The starting design was a 68-residue minibinder, a leading loop followed by two helices, set against a DUF4440 domain-containing protein from Gammaproteobacteria.

Here is the target: MSNLQDEKAIAEGFLIEMLEADETGDYELFTRHYEEKDLVNFSRAVFEDDIKHMNARNGKNLGYEYFGSLQCYRADDHDGCYRFVWKGLYEKREALITIGIHRKNDTWYVNTSIVH

And here is the starting binder: PVSPNKFRSSHPEEDDKEIIEWFKEQREYVIKRIEELEENGEDPEKAEELLRTLEFLLSVIIDIISSN

Computed backbone of the complex, before any changes:
């Protein structure tokens, strides 16, 4: 596995924004790095419902711990696809956090973000 | 399919299955790639390293999910 330190820093920046967006209900902050095509079925109402259930399940985020990453073996039509894995530390439980990112025309985008 | 869940889900049991299956699918693709490289006389070292990473991450994911 190659050294992914630059890509990790980008994904961690996105993680920090995502966790802030979860806490404040900020749909624009949560979606700012997604490509438009990837948001077709992800409305503000869907986001608000998702964070409601996530907050009930997990409580407030207390931090995260990095576990590892990989460059996707088979990209979903995106060059430079990478996936990063953290353990999320929450008031009620630990959760799996994963973020997938890809690069398009020198811009990094999020293609997946999962808090479990 | 290798398209992972793009967004958060309100259905954690189905999310657990989807995430685990996604990593298992990546593992299967890497195993197949290693076999292809060996059949073609090419060096599989990068793919073997990726396989070790996938197996580690899958074990961590299962541990996190099972601890709740």
């Amino acid at each position: 596995m190659s050294n992914l330190q630059d890509e990790k820093a980008i994904a961690e920046g996105f993680l920090i924004e995502m966790l802030e967006a979860d806490e404040t209900g900020d749909y624009e902050l949560f979606t700012r790095h997604y490509e438009e095509k990837d948001l077709v079925n992800f409305s503000r109402a869907v986001f608000e419902d998702d964070i409601k259930h996530m907050n009930a399940r997990n409580g407030k985020n207390l931090g995260y711990e990095y576990f590892g990453s990989l460059q996707c073996y088979r990209a979903d039509d995106h060059d430079g696809c990478y996936r990063f894995v953290w353990k999320g530390l929450y008031e009620k439980r630990e959760a799996l956090i994963t973020i997938g990112i890809h690069r398009k025309n020198d811009t990094w985008y999020v293609n997946t973000s999962i808090v479990h | 399919p290798v398209s992972p869940n793009k967004f958060r889900s309100s259905h954690p049991e189905e999310d657990d299955k989807e995430i685990i299956e996604w990593f298992k699918e990546q593992r299967e693709y890497v195993i197949k790639r290693i076999e292809e490289l060996e059949e073609n006389g090419e060096d599989p070292e990068k793919a073997e390293e990726l396989l070790r990473t996938l197996e580690f991450l899958l074990s961590v994911i299962i541990d996190i999910i099972s601890s709740n």

Nothing was tested at the bench: every structure and every effect on binding was computed.

The binder's loop ran along a target strand, making a backbone hydrogen bond with Ser113, and reached the target's helices. Its first helix laid Trp22 and Phe23 over the target's Leu70, Cys72 and Arg83, then continued past Tyr73. Its second helix presented a row of hydrophobic side chains to the target's strands, around Phe67, Leu70, Val85 and Leu96. Each replacement was made on the best design so far and kept only if it ranked higher.

## Design 1: Pro4 to phenylalanine

Against the starting design, p.Pro4Phe was predicted to make a poorer binder. Pro4, in the binder's loop, had rested on the target's Thr112. With phenylalanine, which is bulkier and restrains the backbone less, the binder could not be placed reliably, so no new contacts explained the loss. Proline stayed.

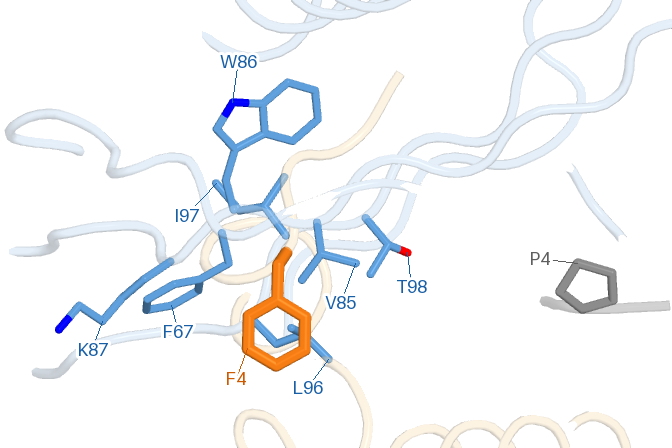
The p.Pro4Phe variant is laid onto the earlier pose, with the old side chain gray, the new one orange, and target residues including Phe67, Val85 and Leu96 blue. Dashes in these pictures mark polar contacts in a single prediction; only those that persist from model to model count as bonds in the text.

## Design 2: Arg8 to methionine

Next to be modeled was p.Arg8Met, and it appeared to leave binding unaffected. This loop arginine had formed a salt bridge with the target's Asp22 and touched Phe30, Met54 and Val115. Uncharged methionine lay against the target's Arg57 instead. The binder shifted, and new contacts from its Pro4 and Trp22 may have offset the lost charge pair. Arginine was retained.

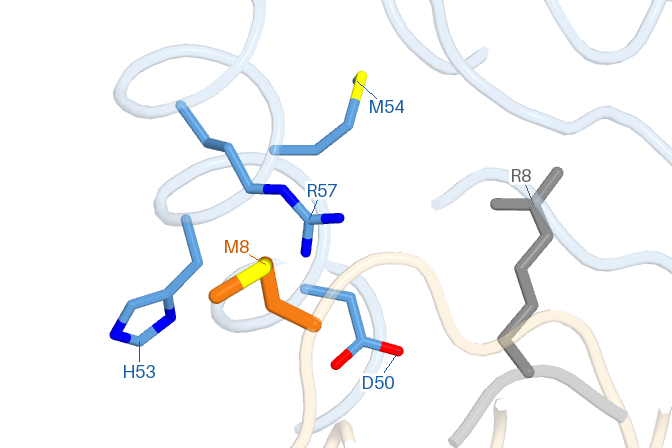
Target residues Asp50, His53, Met54 and Arg57 appear with p.Arg8Met, the old binder laid onto the new pose.

## Design 3: Ile65 to proline

With p.Ile65Pro, predicted engagement with the target faded. Ile65, near the end of the second helix, had leaned on the target's His116, and the variant had no trustworthy placement. Proline lacks the amide hydrogen that helical bonding needs, so it plausibly distorted that turn. The design was dropped.

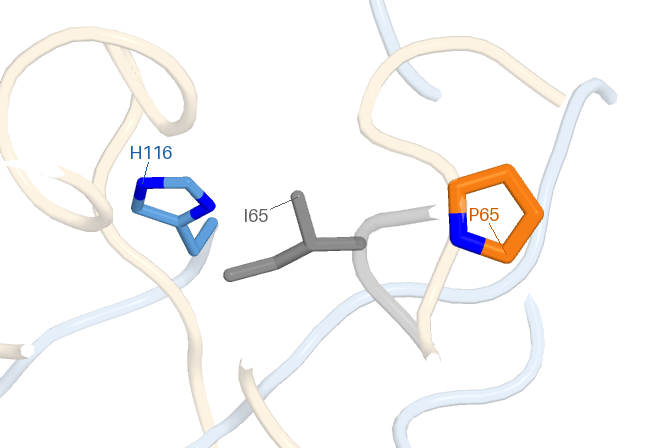
The p.Ile65Pro variant is overlaid on the earlier pose beside the target's His116.

## Design 4: Ser67 to alanine

The p.Ser67Ala design was computed to bind about as tightly as the best design so far. At this tip of the second helix, neither side chain made lasting contact with the target, so the hydroxyl probably mattered little. Serine remained.

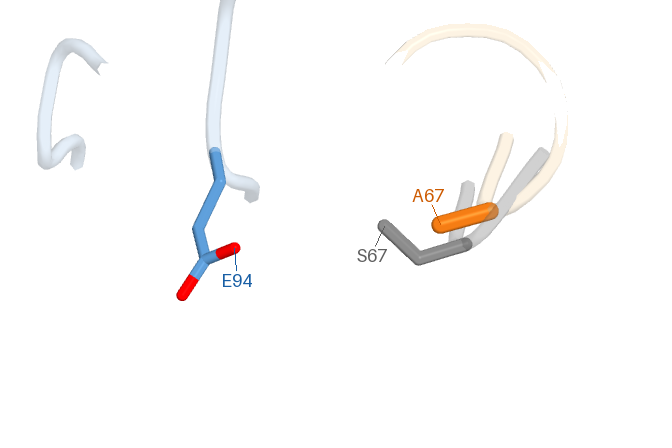
The p.Ser67Ala replacement is shown with the target's Glu94.

## Design 5: Phe7 to proline

The p.Phe7Pro replacement gave a stronger predicted binder and was carried forward. Phe7 had nestled against the target's Tyr34, Asp38, Leu39 and Phe42, whereas proline found no steady partner. The pose shifted, bringing the binder's Pro1 onto the target's Asp22, Phe30 and Asp50, while its Lys6 and Ile19 lost contacts. That exchange did not obviously explain the gain, though proline may have favored another loop shape.

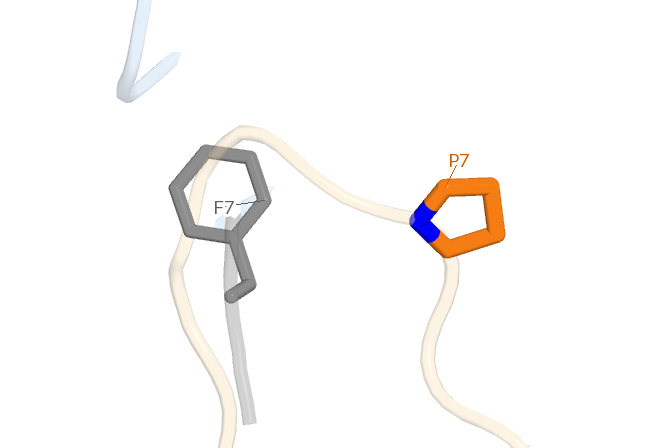
The p.Phe7Pro replacement is shown with the old binder laid onto the new pose and no target residue near enough to draw.

## Design 6: Arg8 to histidine

Against the best design so far, p.Arg8His was predicted to leave binding essentially unchanged. Arg8 had by now paired with the target's Asp49 and Asp50. Histidine traded those salt bridges for a backbone hydrogen bond with the target's Ser113. As the binder moved, its Pro1 let go and its Pro7 met the target's Phe30 and Phe42, apparently an even exchange. Arginine stayed.

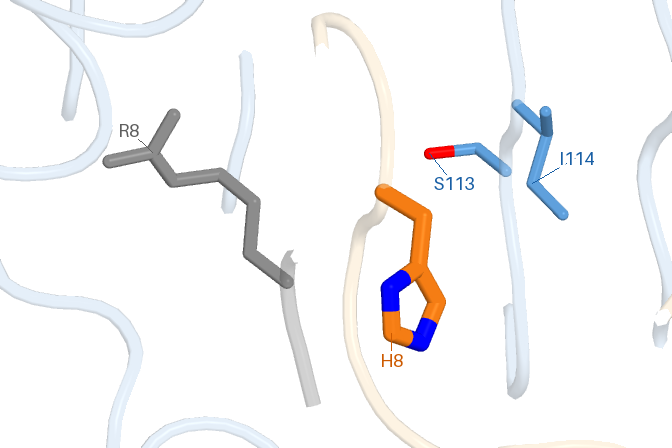
Target residues Ser113 and Ile114 accompany p.Arg8His, with the old binder superimposed on the new pose.

## Design 7: Leu57 to isoleucine

When p.Leu57Ile was modeled, it appeared to impair binding severely. Leu57, midway along the second helix, had fitted against the target's Phe67, Gly68, Ser69 and Val85. The variant yielded no dependable pose. Isoleucine is just as large but branches nearer the backbone, which suggested that this site demanded a particular shape. Leucine was kept.

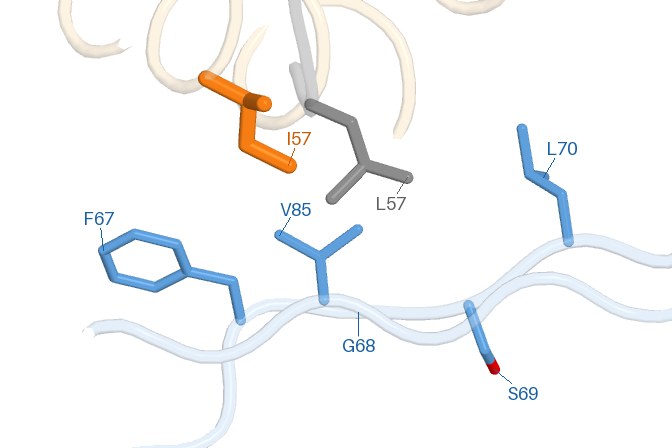
The p.Leu57Ile replacement is drawn with the target's Phe67, Gly68, Ser69, Leu70 and Val85.

## Design 8: Pro4 to phenylalanine, with Pro7

On the design carrying Pro7, p.Pro4Phe greatly intensified predicted engagement, making this the best design so far. Pro4 had been lying on the target's Phe30, Tyr34, Leu39 and Phe42. In a shifted pose, phenylalanine settled elsewhere, among the target's Cys72, Cys81, Arg83, Gly100 and Asn111. The binder's Asn5 and Lys6 gained hydrogen bonds to that same Asn111, its Pro7 reached the target's Tyr34, and its Pro1 came away.

Recall that this very replacement had ranked worse when position 7 was phenylalanine. Its value evidently depended on the rest of the loop.

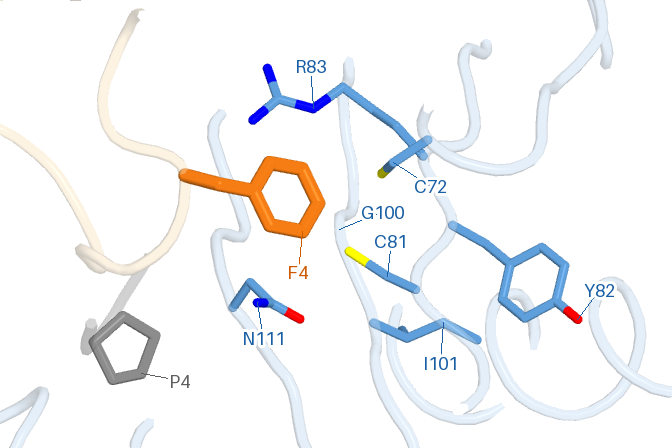
The p.Pro4Phe replacement appears among target residues including Cys72, Cys81, Arg83 and Asn111, with the old binder laid onto the new pose.

## Design 9: Leu54 to valine

The p.Leu54Val design was expected to bind less tightly than the best design so far and was set aside. Both side chains reached from the second helix to the target's Leu70, while contacts reshuffled around the binder's Arg8, Asp16 and Ile19. Valine is shorter and less suited to a helix, so it may have covered Leu70 less well.

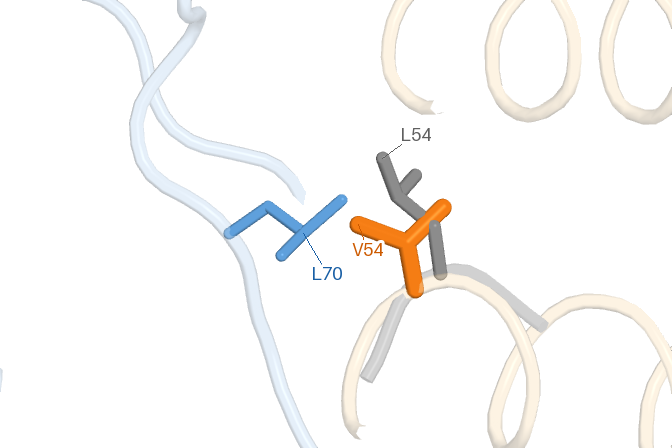
The p.Leu54Val replacement is shown beside the target's Leu70.

## Design 10: Ile61 to alanine

The p.Ile61Ala replacement left a stronger binder in the prediction and was kept. Ile61 had touched the target's Val85 and Leu96, and alanine retained only Leu96. The binder's Leu57 gained the target's Leu70, its Ile65 moved from Leu96 to His116, and its Arg8 and Phe23 lost some packing. A small, helix-friendly residue perhaps let the second helix seat better.

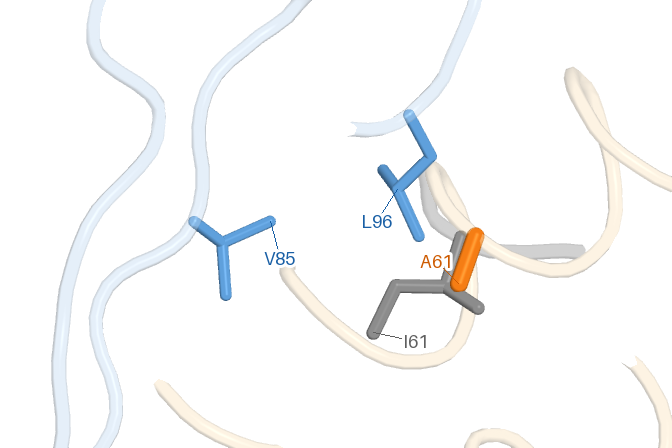
Target residues Val85 and Leu96 are drawn with p.Ile61Ala.

## Design 11: Leu54 to arginine

Compared with the best design so far, p.Leu54Arg was predicted to make a far poorer binder. Leucine had rested on the target's Leu70, and with arginine no convincing arrangement emerged. A long, charged side chain was probably costly to bury against that nonpolar spot. The design was discarded.

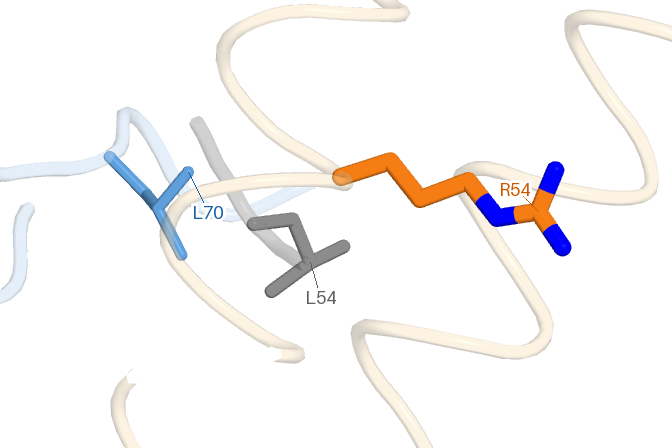
The p.Leu54Arg variant is laid onto the earlier pose next to the target's Leu70.

## Design 12: Phe4 to serine

Modeled next, p.Phe4Ser appeared to have little effect on binding, and phenylalanine stayed. The ring had occupied the site around the target's Cys72, Cys81 and Gly100. Serine merely grazed the target's Arg83, Asn111 and Thr112, while the binder's Pro7 picked up the target's Phe30. So the earlier gain here may have owed more to removing Pro4, once Pro7 was present, than to adding a ring.

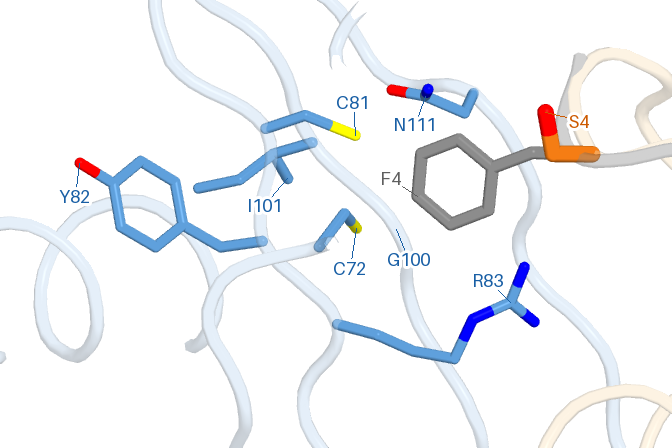
The p.Phe4Ser replacement is shown with target residues including Cys72, Cys81, Arg83 and Asn111.

## Design 13: Leu50 to valine

With p.Leu50Val, predicted engagement held steady. Leu50, early in the second helix, had contacted the target's Tyr73, whereas valine only brushed its Leu70. The first helix also covered Tyr73, which may have made this contact dispensable. Leucine remained.

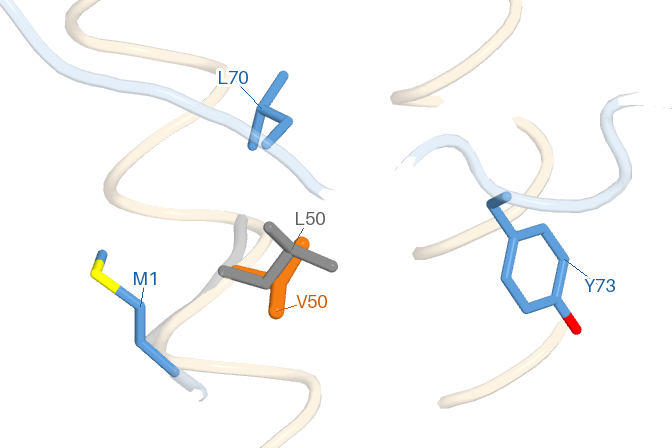
Target residues Met1, Leu70 and Tyr73 appear with p.Leu50Val.

## Design 14: Asp15 to glycine

The p.Asp15Gly design was computed to bind less tightly than the best design so far. Asp15, in the first helix, had lain against the target's Ile114, and glycine scarcely reached its His116. Added contacts from the binder's Arg8 and Ile64 did not compensate. Glycine may have both removed useful packing and loosened the helix. Aspartate stayed.

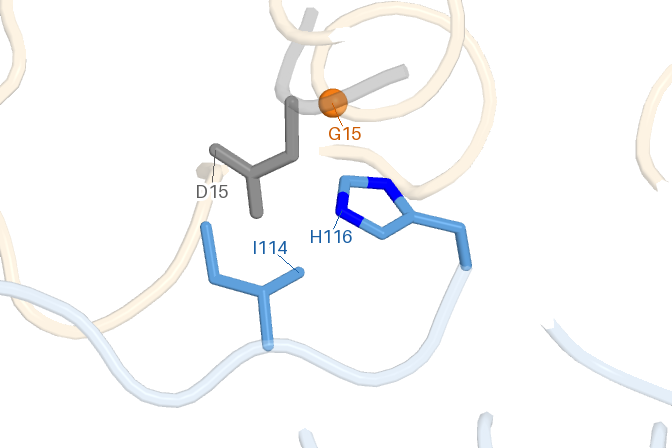
The p.Asp15Gly replacement is drawn with the target's Ile114 and His116.

## Design 15: Asn68 to glutamine

The p.Asn68Gln replacement left an about equally good predicted binder and was not adopted. At the binder's last position, either amide touched and hydrogen-bonded to the target's Arg93, so the extra length seemed immaterial. The binder's Phe23 and Leu57 lost contact with the target's Leu70 at no evident cost.

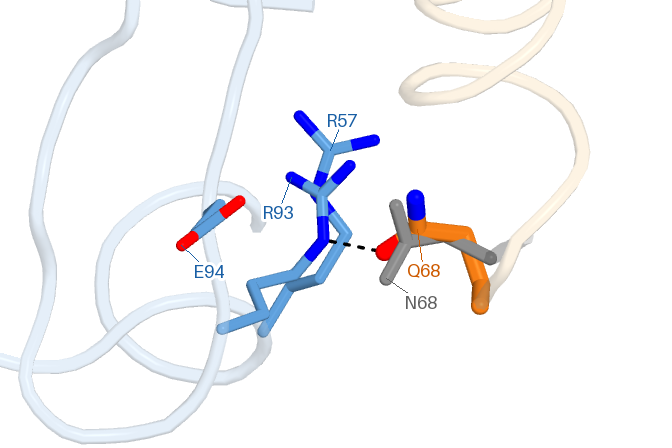
Target residues Arg57, Arg93 and Glu94 accompany p.Asn68Gln.

## Design 16: Val30 to leucine

Against the best design so far, p.Val30Leu was predicted to change little. Both hydrophobic side chains reached from the first helix to the target's Tyr73, and the larger one found no additional partner. Valine was retained.

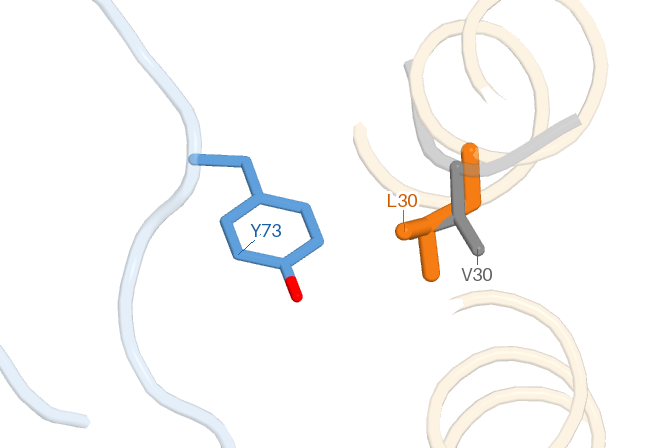
The p.Val30Leu replacement is shown beside the target's Tyr73.

## Design 17: Trp22 to phenylalanine

In the model, p.Trp22Phe appeared to leave binding much as it was. This first-helix tryptophan had covered the target's Leu70, Cys72 and Arg83. The smaller ring gave up Leu70, which the binder's Gln26 took over. Meanwhile the binder's Phe4 shed some packing, and its loop gained hydrogen bonds to the target's Asn111 and Thr112. These changes plausibly balanced, and tryptophan stayed.

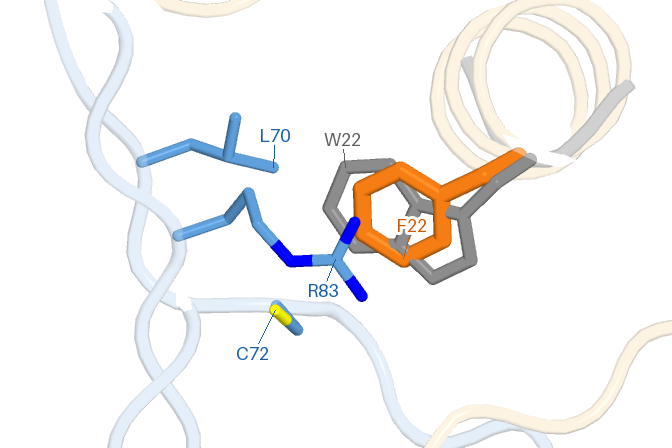
Target residues Leu70, Cys72 and Arg83 are drawn with p.Trp22Phe.

## Design 18: Arg33 to lysine

The p.Arg33Lys design's engagement was expected to remain steady. Arg33, in the first helix, had leaned on the target's Tyr73, which lysine only skimmed. With the charge preserved, that packing seemed to contribute little. Arginine remained.

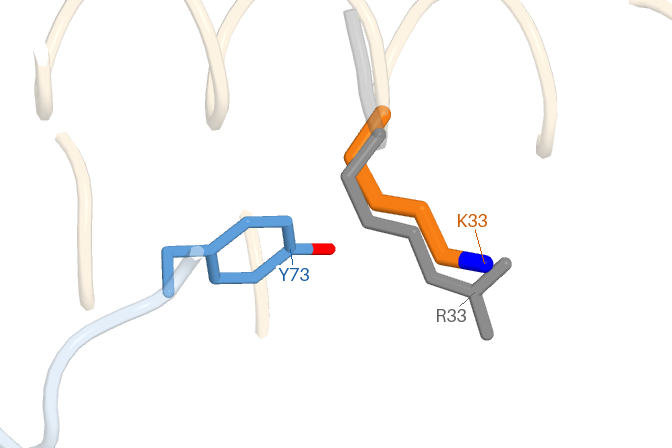
The p.Arg33Lys replacement appears next to the target's Tyr73.

## Design 19: Tyr29 to glutamate

The p.Tyr29Glu design was predicted to bind about as tightly as the best design so far and was not kept. This first-helix tyrosine had touched the target's Tyr73 and Arg74. Glutamate retained only Tyr73, forming no salt bridge with Arg74 despite its opposite charge, and the binder's Leu57 lost the target's Ser69. The ring was apparently unnecessary.

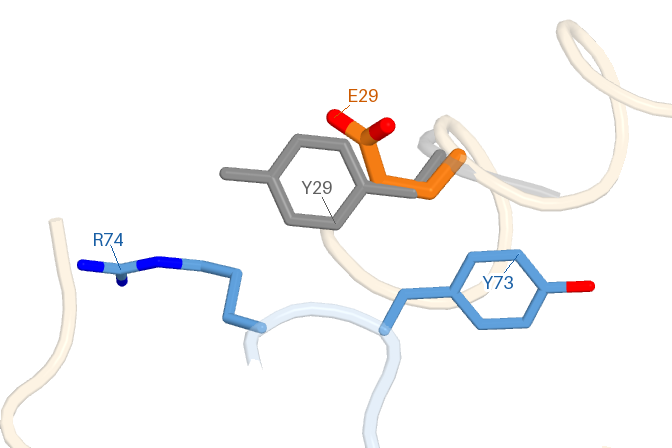
Target residues Tyr73 and Arg74 are shown with p.Tyr29Glu.

## The best design and what the target favored

The best design overall was design 10, which combined p.Pro4Phe, p.Phe7Pro and p.Ile61Ala. It was predicted to bind far better than the start, with a confidently modeled interface.

Here is its sequence: PVSFNKPRSSHPEEDDKEIIEWFKEQREYVIKRIEELEENGEDPEKAEELLRTLEFLLSVAIDIISSN

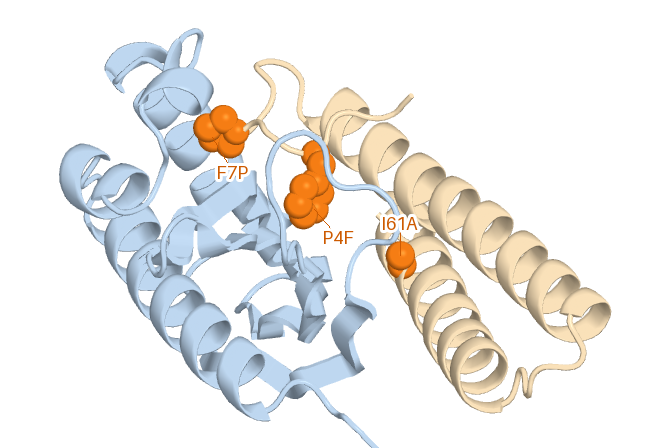
The whole final complex shows the target in pale blue, the binder in pale orange, and side chains that differ from the start as orange spheres.

So what did this target want? Above all, the predictions favored a well-fitted hydrophobic face on the binder's second helix: leucine at 54 against the target's Leu70, leucine at 57 over its Phe67 to Leu70 stretch and Val85, and a small alanine at 61 opposite its Leu96.

In the binder's loop, they favored proline at 7 and, given that, phenylalanine or serine over proline at 4. The best design's loop hydrogen-bonded to the target's Asn111 and Ser113. There was more latitude at binder positions 8, 22, 67 and 68, and at 29, 30, 33 and 50 around the target's Tyr73, at least for the single replacements tried.

The predictions argued against shortening or charging the binder's Leu54, moving the branch of its Leu57, placing phenylalanine at 4 while Phe7 remained, and putting glycine at 15 or proline at 65, where its helices met the target.